# Mutating a minibinder against a DUF3630 protein

A tryptophan on one of the target's strands lay beneath the starting minibinder, its broad ring surrounded by a mixture of polar, acidic and aromatic residues. The target was a DUF3630 domain-containing protein from unclassified Rheinheimera, possibly just one domain of it.

Target sequence: MPMLVCFTEGQLLLQPSQPLPDPELLLPFFKNYLQNMPQLSQLQAEQGLDWLQIRFYFCNAVFALHYEHYSDSCWVEADNTTGAVLLSDLASLLQSNSALS

Starting binder: SILILRLKTVEKDGRRYTFTLVVKKEKGGYFRIVMRIYDEVAVIYAPLNITEEEVIRLAKEFLRENGVKIEDLTEESKRKLERARRFLKQ

All structures and all shifts in binding came from computation, and none was checked by experiment. Each trial mutated the reference, meaning the best binder up to that point.

## Trial 1: I4L, V34F and Y38N

Binder I4, on strand 1, made a backbone hydrogen bond to target Q11 and packed against Q11 and W75. V34, on binder strand 3, touched target E68, Y70 and S71, while the binder's loop residue Y38 grazed target W51. The triple mutant ranked far lower. It had no reliable docking position, and this trial alone could not separate the mutations' effects.

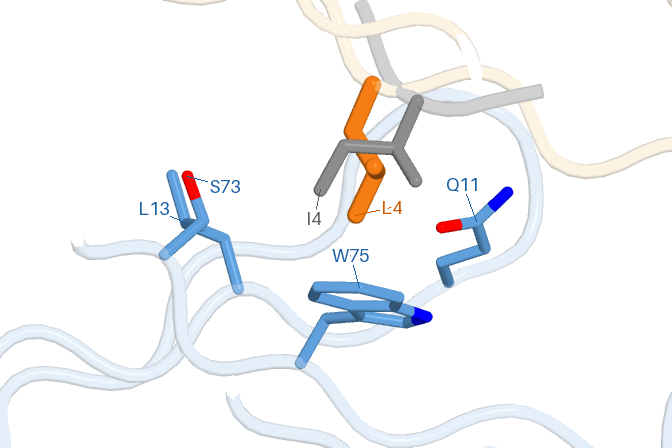
I4L, with the old side chain in gray, the new one in orange, and target Q11, L13, S73 and W75 in blue. Throughout, dashed lines are the polar contacts of just the one model drawn; the description keeps to bonds found in a majority of the models.

## Trial 2: R36Y

From binder strand 3, R36 formed salt bridges with target D50 and E68 and lay against W51. Predicted affinity decreased sharply with tyrosine, and the binder's placement became uncertain. A neutral ring probably could not satisfy the acidic pair.

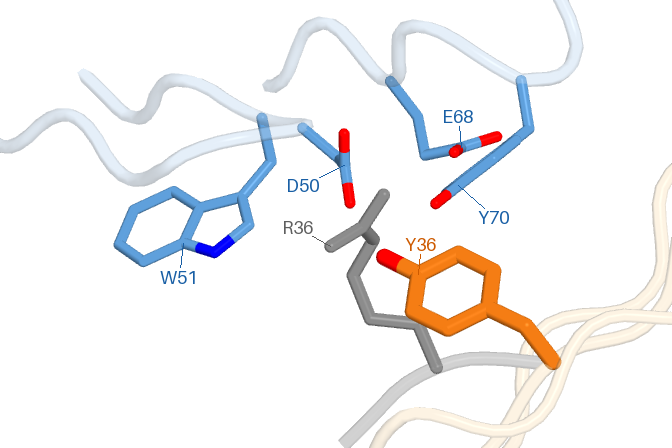
R36Y beside target D50, W51, E68 and Y70.

## Trial 3: V34F

V34, resting against target E68, Y70 and S71, was now mutated alone. Phenylalanine was computed to be strongly unfavorable. No convincing complex emerged, perhaps because the ring was too bulky. This mutation could have been enough to explain trial 1.

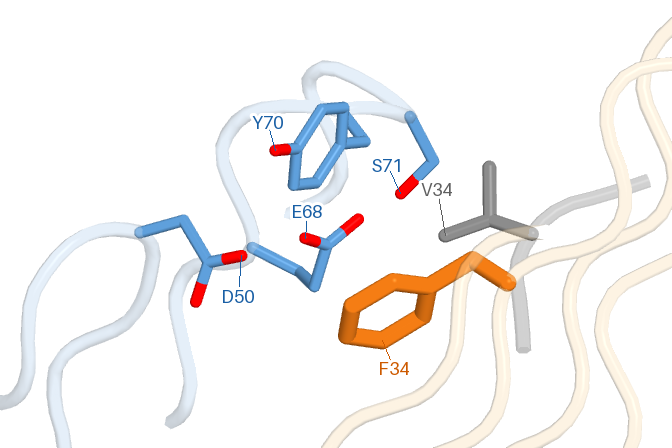
V34F with target D50, E68, Y70 and S71.

## Trial 4: R6Q, R32G and R36K

R6, on binder strand 1, touched target W75 and paired with E77. On binder strand 3, R32 bonded to the backbone of target Y70 and paired with D72, while R36 bridged target D50 and E68. By the model, the variant was far less likely to bind. With no dependable structure and several arginines replaced together, the cause remained open.

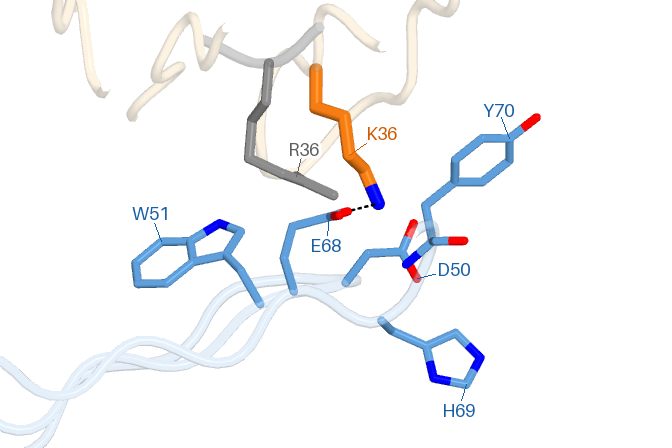
R36K among target D50, W51, E68, H69 and Y70.

## Trial 5: R6K

Lysine replaced the arginine that lay against target W75 and formed a salt bridge with E77. The design ranked far lower and could not be placed reliably. Positive charge alone was evidently insufficient here.

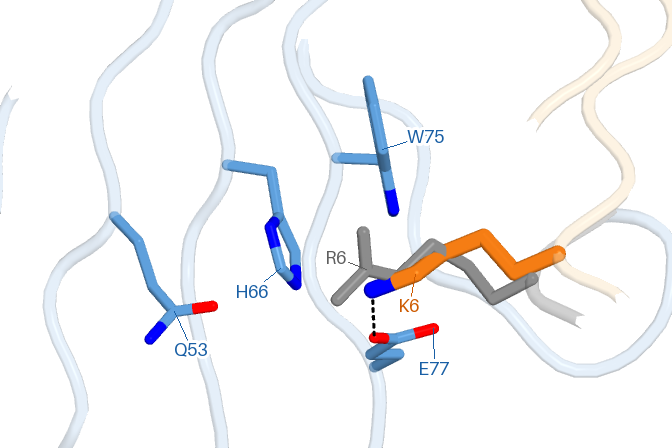
R6K near target Q53, H66, W75 and E77.

## Trial 6: R6L, R32N and R86K

R6 contacted target W75 and E77, R32 engaged target Y70 and D72, and R86, on binder helix 2, brushed target E9. Predicted affinity was essentially unchanged, so the starting design remained the reference.

Binder L6 touched target E77, N32 preserved the bond to the target's Y70 backbone, and K86 had no lasting contact. Binder L3 also reached target E9. The original salt bridges at positions 6 and 32 thus appeared dispensable, at least in this combination.

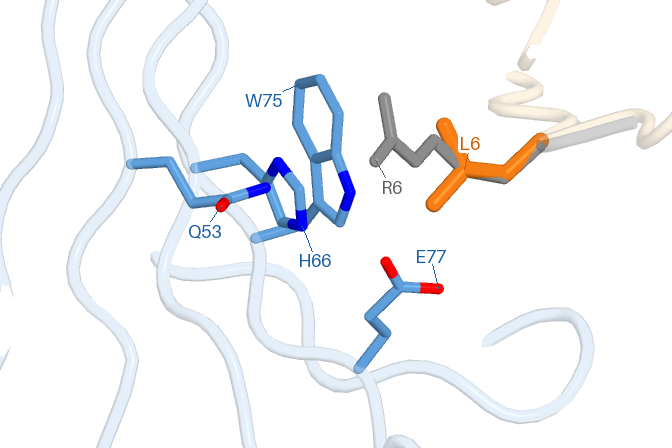
R6L near target Q53, H66, W75 and E77.

## Trial 7: A84I

A84, on binder helix 2, had no persistent contact with the target. With isoleucine the design ranked far higher and became the reference.

I84 also stayed off the target, but other contacts shifted. Binder R83 bonded to the backbone of target E9, binder R86 formed a salt bridge with E9, and binder R6 reached target H66. Binder I4 stopped packing against target Q11, and binder R32 lost its bridge to target D72. The larger hydrophobic side chain may have improved the binder's internal packing, settling helix 2 near target E9.

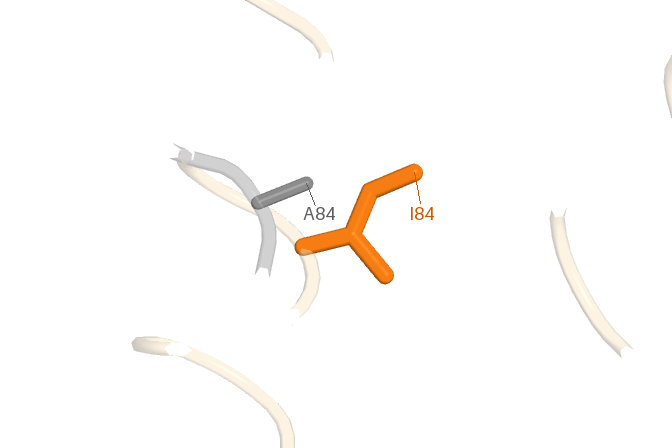
A84I, with no target residue near enough to draw.

## Trial 8: R6K

In the reference carrying A84I, R6 touched target H66, W75 and E77, with a salt bridge to the last. Lysine was again computed to be highly unfavorable. It still touched H66 and E77 but lost W75 and the bridge, suggesting that its small amino group could not reproduce the geometry of arginine's flat guanidinium.

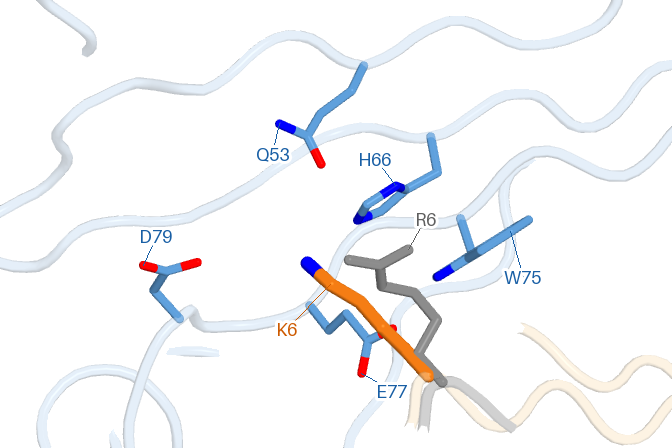
R6K with target Q53, H66, W75, E77 and D79.

## Trial 9: R36H

Histidine replaced the arginine that spanned target D50 and E68 beside W51. Predicted affinity fell steeply, and no trustworthy arrangement was found. Shorter and mostly neutral, histidine probably shared tyrosine's inability to pair with the acids.

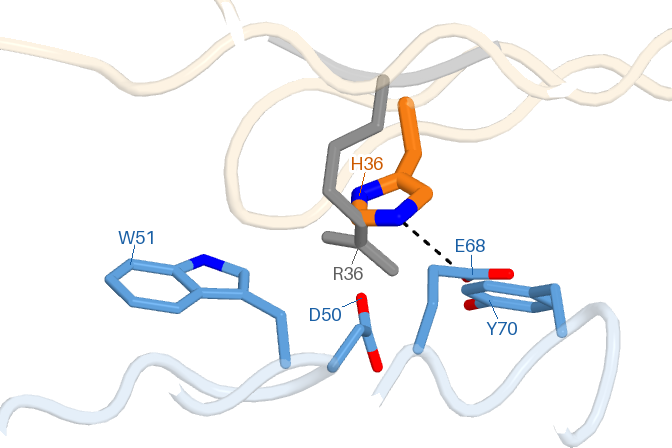
R36H beside target D50, W51, E68 and Y70.

## Trial 10: R6I

Isoleucine took the place of R6, which contacted target H66, W75 and E77. The model made this variant much less likely to bind and left its docking unresolved. Leucine had been tolerated in trial 6, so branching near the backbone may have mattered, although the other differences between those designs blurred the comparison.

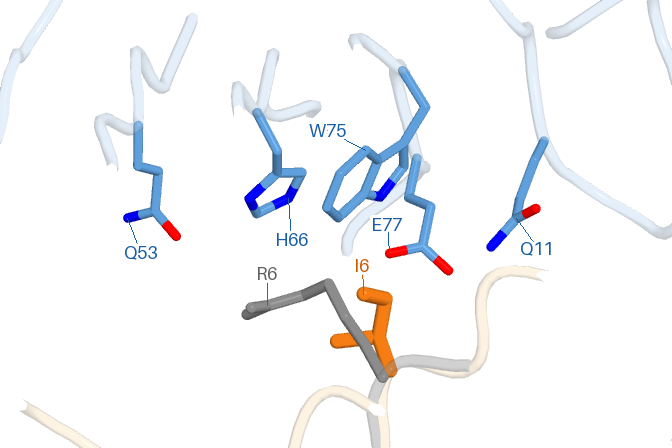
R6I laid onto the earlier design's pose, with target Q11, Q53, H66, W75 and E77.

## Trial 11: T20S

T20, on binder strand 2, rested against target W75. The serine variant ranked far lower. S20 made no stable target contact, and a backbone hydrogen bond between binder Y38 and target W51 also disappeared. Threonine's methyl group probably supplied important packing against the W75 ring.

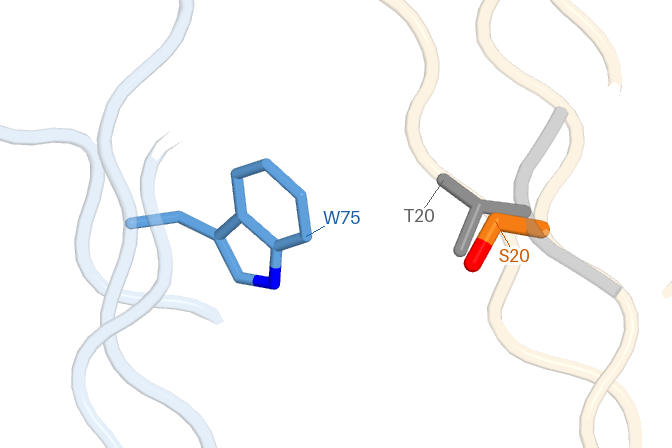
T20S next to target W75.

## Trial 12: R32L

By now R32 held only its hydrogen bond to the backbone of target Y70. Predicted affinity increased with leucine, and R32L joined A84I in the reference. L32 packed against target S71, while binder V22 and V34 lost touch with that serine. A compact nonpolar side chain may have fitted better, though this exchange of contacts did not clearly explain the gain.

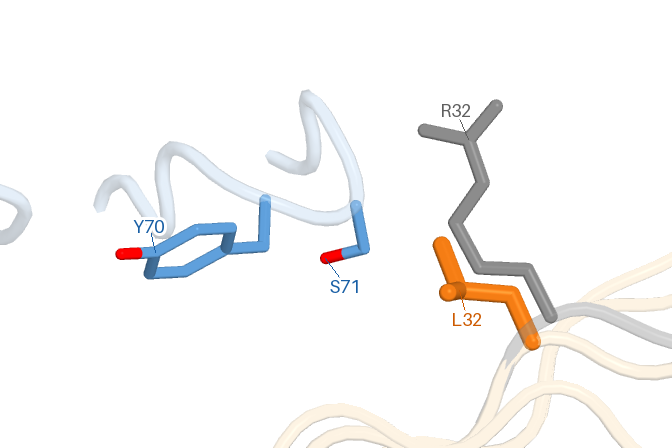
R32L beside target Y70 and S71.

## Trial 13: F31Y

F31, on binder strand 3, made no sustained target contact. Tyrosine was computed to be about neutral and was not retained. It too stayed clear of the target, so the added hydroxyl presumably offered the interface nothing.

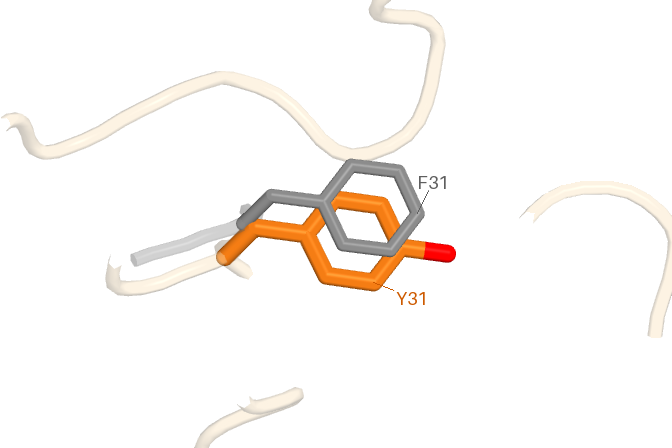
F31Y, with no target residue within drawing range.

## Trial 14: E52K

E52 sat on binder helix 1 without a regular target partner. Reversing its charge left the ranking about level, and the reference stood. K52 found no partner either, probably lying too far from the target's acids.

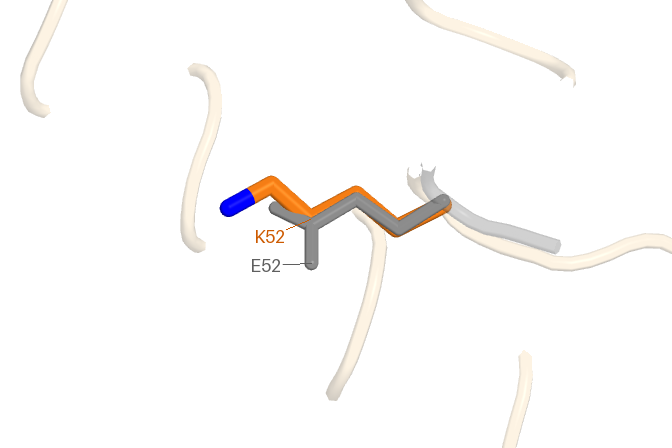
E52K, with no target residue close enough to show.

## Trial 15: F19L, Y38R and V68I

Binder Y38 made a backbone hydrogen bond to target W51, whereas binder F19 on strand 2 and V68 in a loop lacked lasting target contacts. The combination was more likely to bind, by the model, and all three mutations were carried forward.

R38 kept the backbone bond, lay against W51 and added a salt bridge to target E46. Binder L19 and I68 remained off the interface. The arginine's contacts offered a plausible explanation, but no variant isolated its contribution.

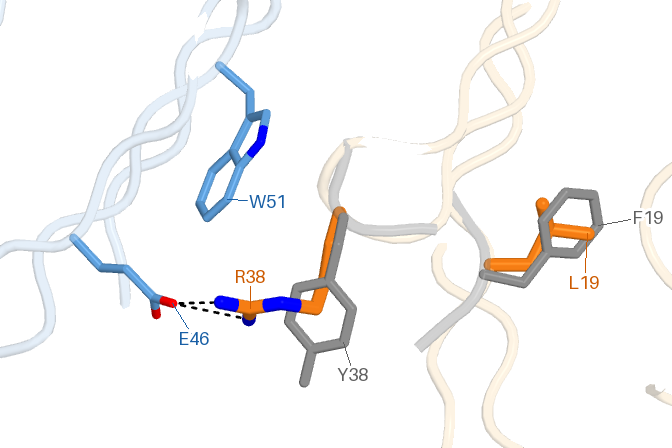
Y38R and F19L with target E46 and W51.

## Trial 16: R6E

In this reference, R6 packed against target W75 and E77 and formed a salt bridge with the latter. Predicted affinity hardly moved with glutamate, and the mutation was not adopted.

E6 still touched both residues and hydrogen-bonded to W75, though its charge lay close to that of E77. Binder K80 now paired with target E77, which may have offset the repulsion.

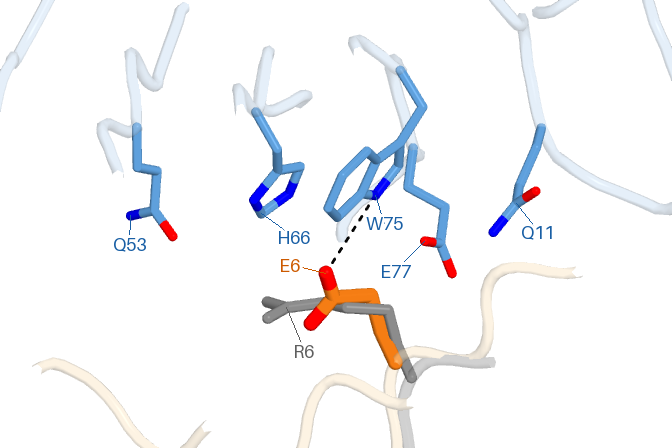
R6E among target Q11, Q53, H66, W75 and E77.

## The final design

The best design came from trial 15 and carried F19L, R32L, Y38R, V68I and A84I. It ranked far higher than the start, and its interface was predicted with confidence.

Final binder: SILILRLKTVEKDGRRYTLTLVVKKEKGGYFLIVMRIRDEVAVIYAPLNITEEEVIRLAKEFLRENGIKIEDLTEESKRKLERIRRFLKQ

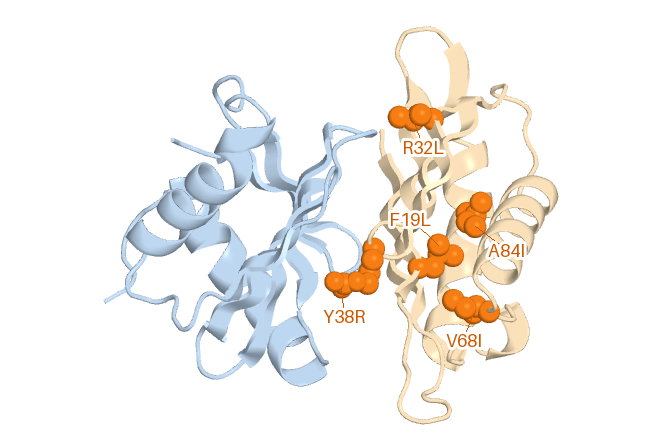
The final complex, with the target pale blue, the binder pale orange and the mutated side chains as orange spheres.

## What this target wanted

The predictions favored arginines facing the target's acids: binder R36 at target D50 and E68, binder R38 at target E46, and binder R83 and R86 at target E9. The evidence was strongest for R36, where tyrosine and histidine were each very costly.

They also favored closely fitted packing, with binder T20 and I4 on target W75, binder V34, V41 and V43 around target Y70, and binder L32 on target S71. Hydrogen bonds tied binder I4, K24 and D39 to target Q11, S71 and W51, respectively. Away from the interface, isoleucine was strongly preferred over alanine at binder position 84.

The predictions argued against trimming T20 to serine or enlarging V34 to phenylalanine. Binder position 6 followed no simple charge rule: arginine was retained, glutamate and leucine were tolerated in particular backgrounds, and lysine and isoleucine were the side chains to avoid.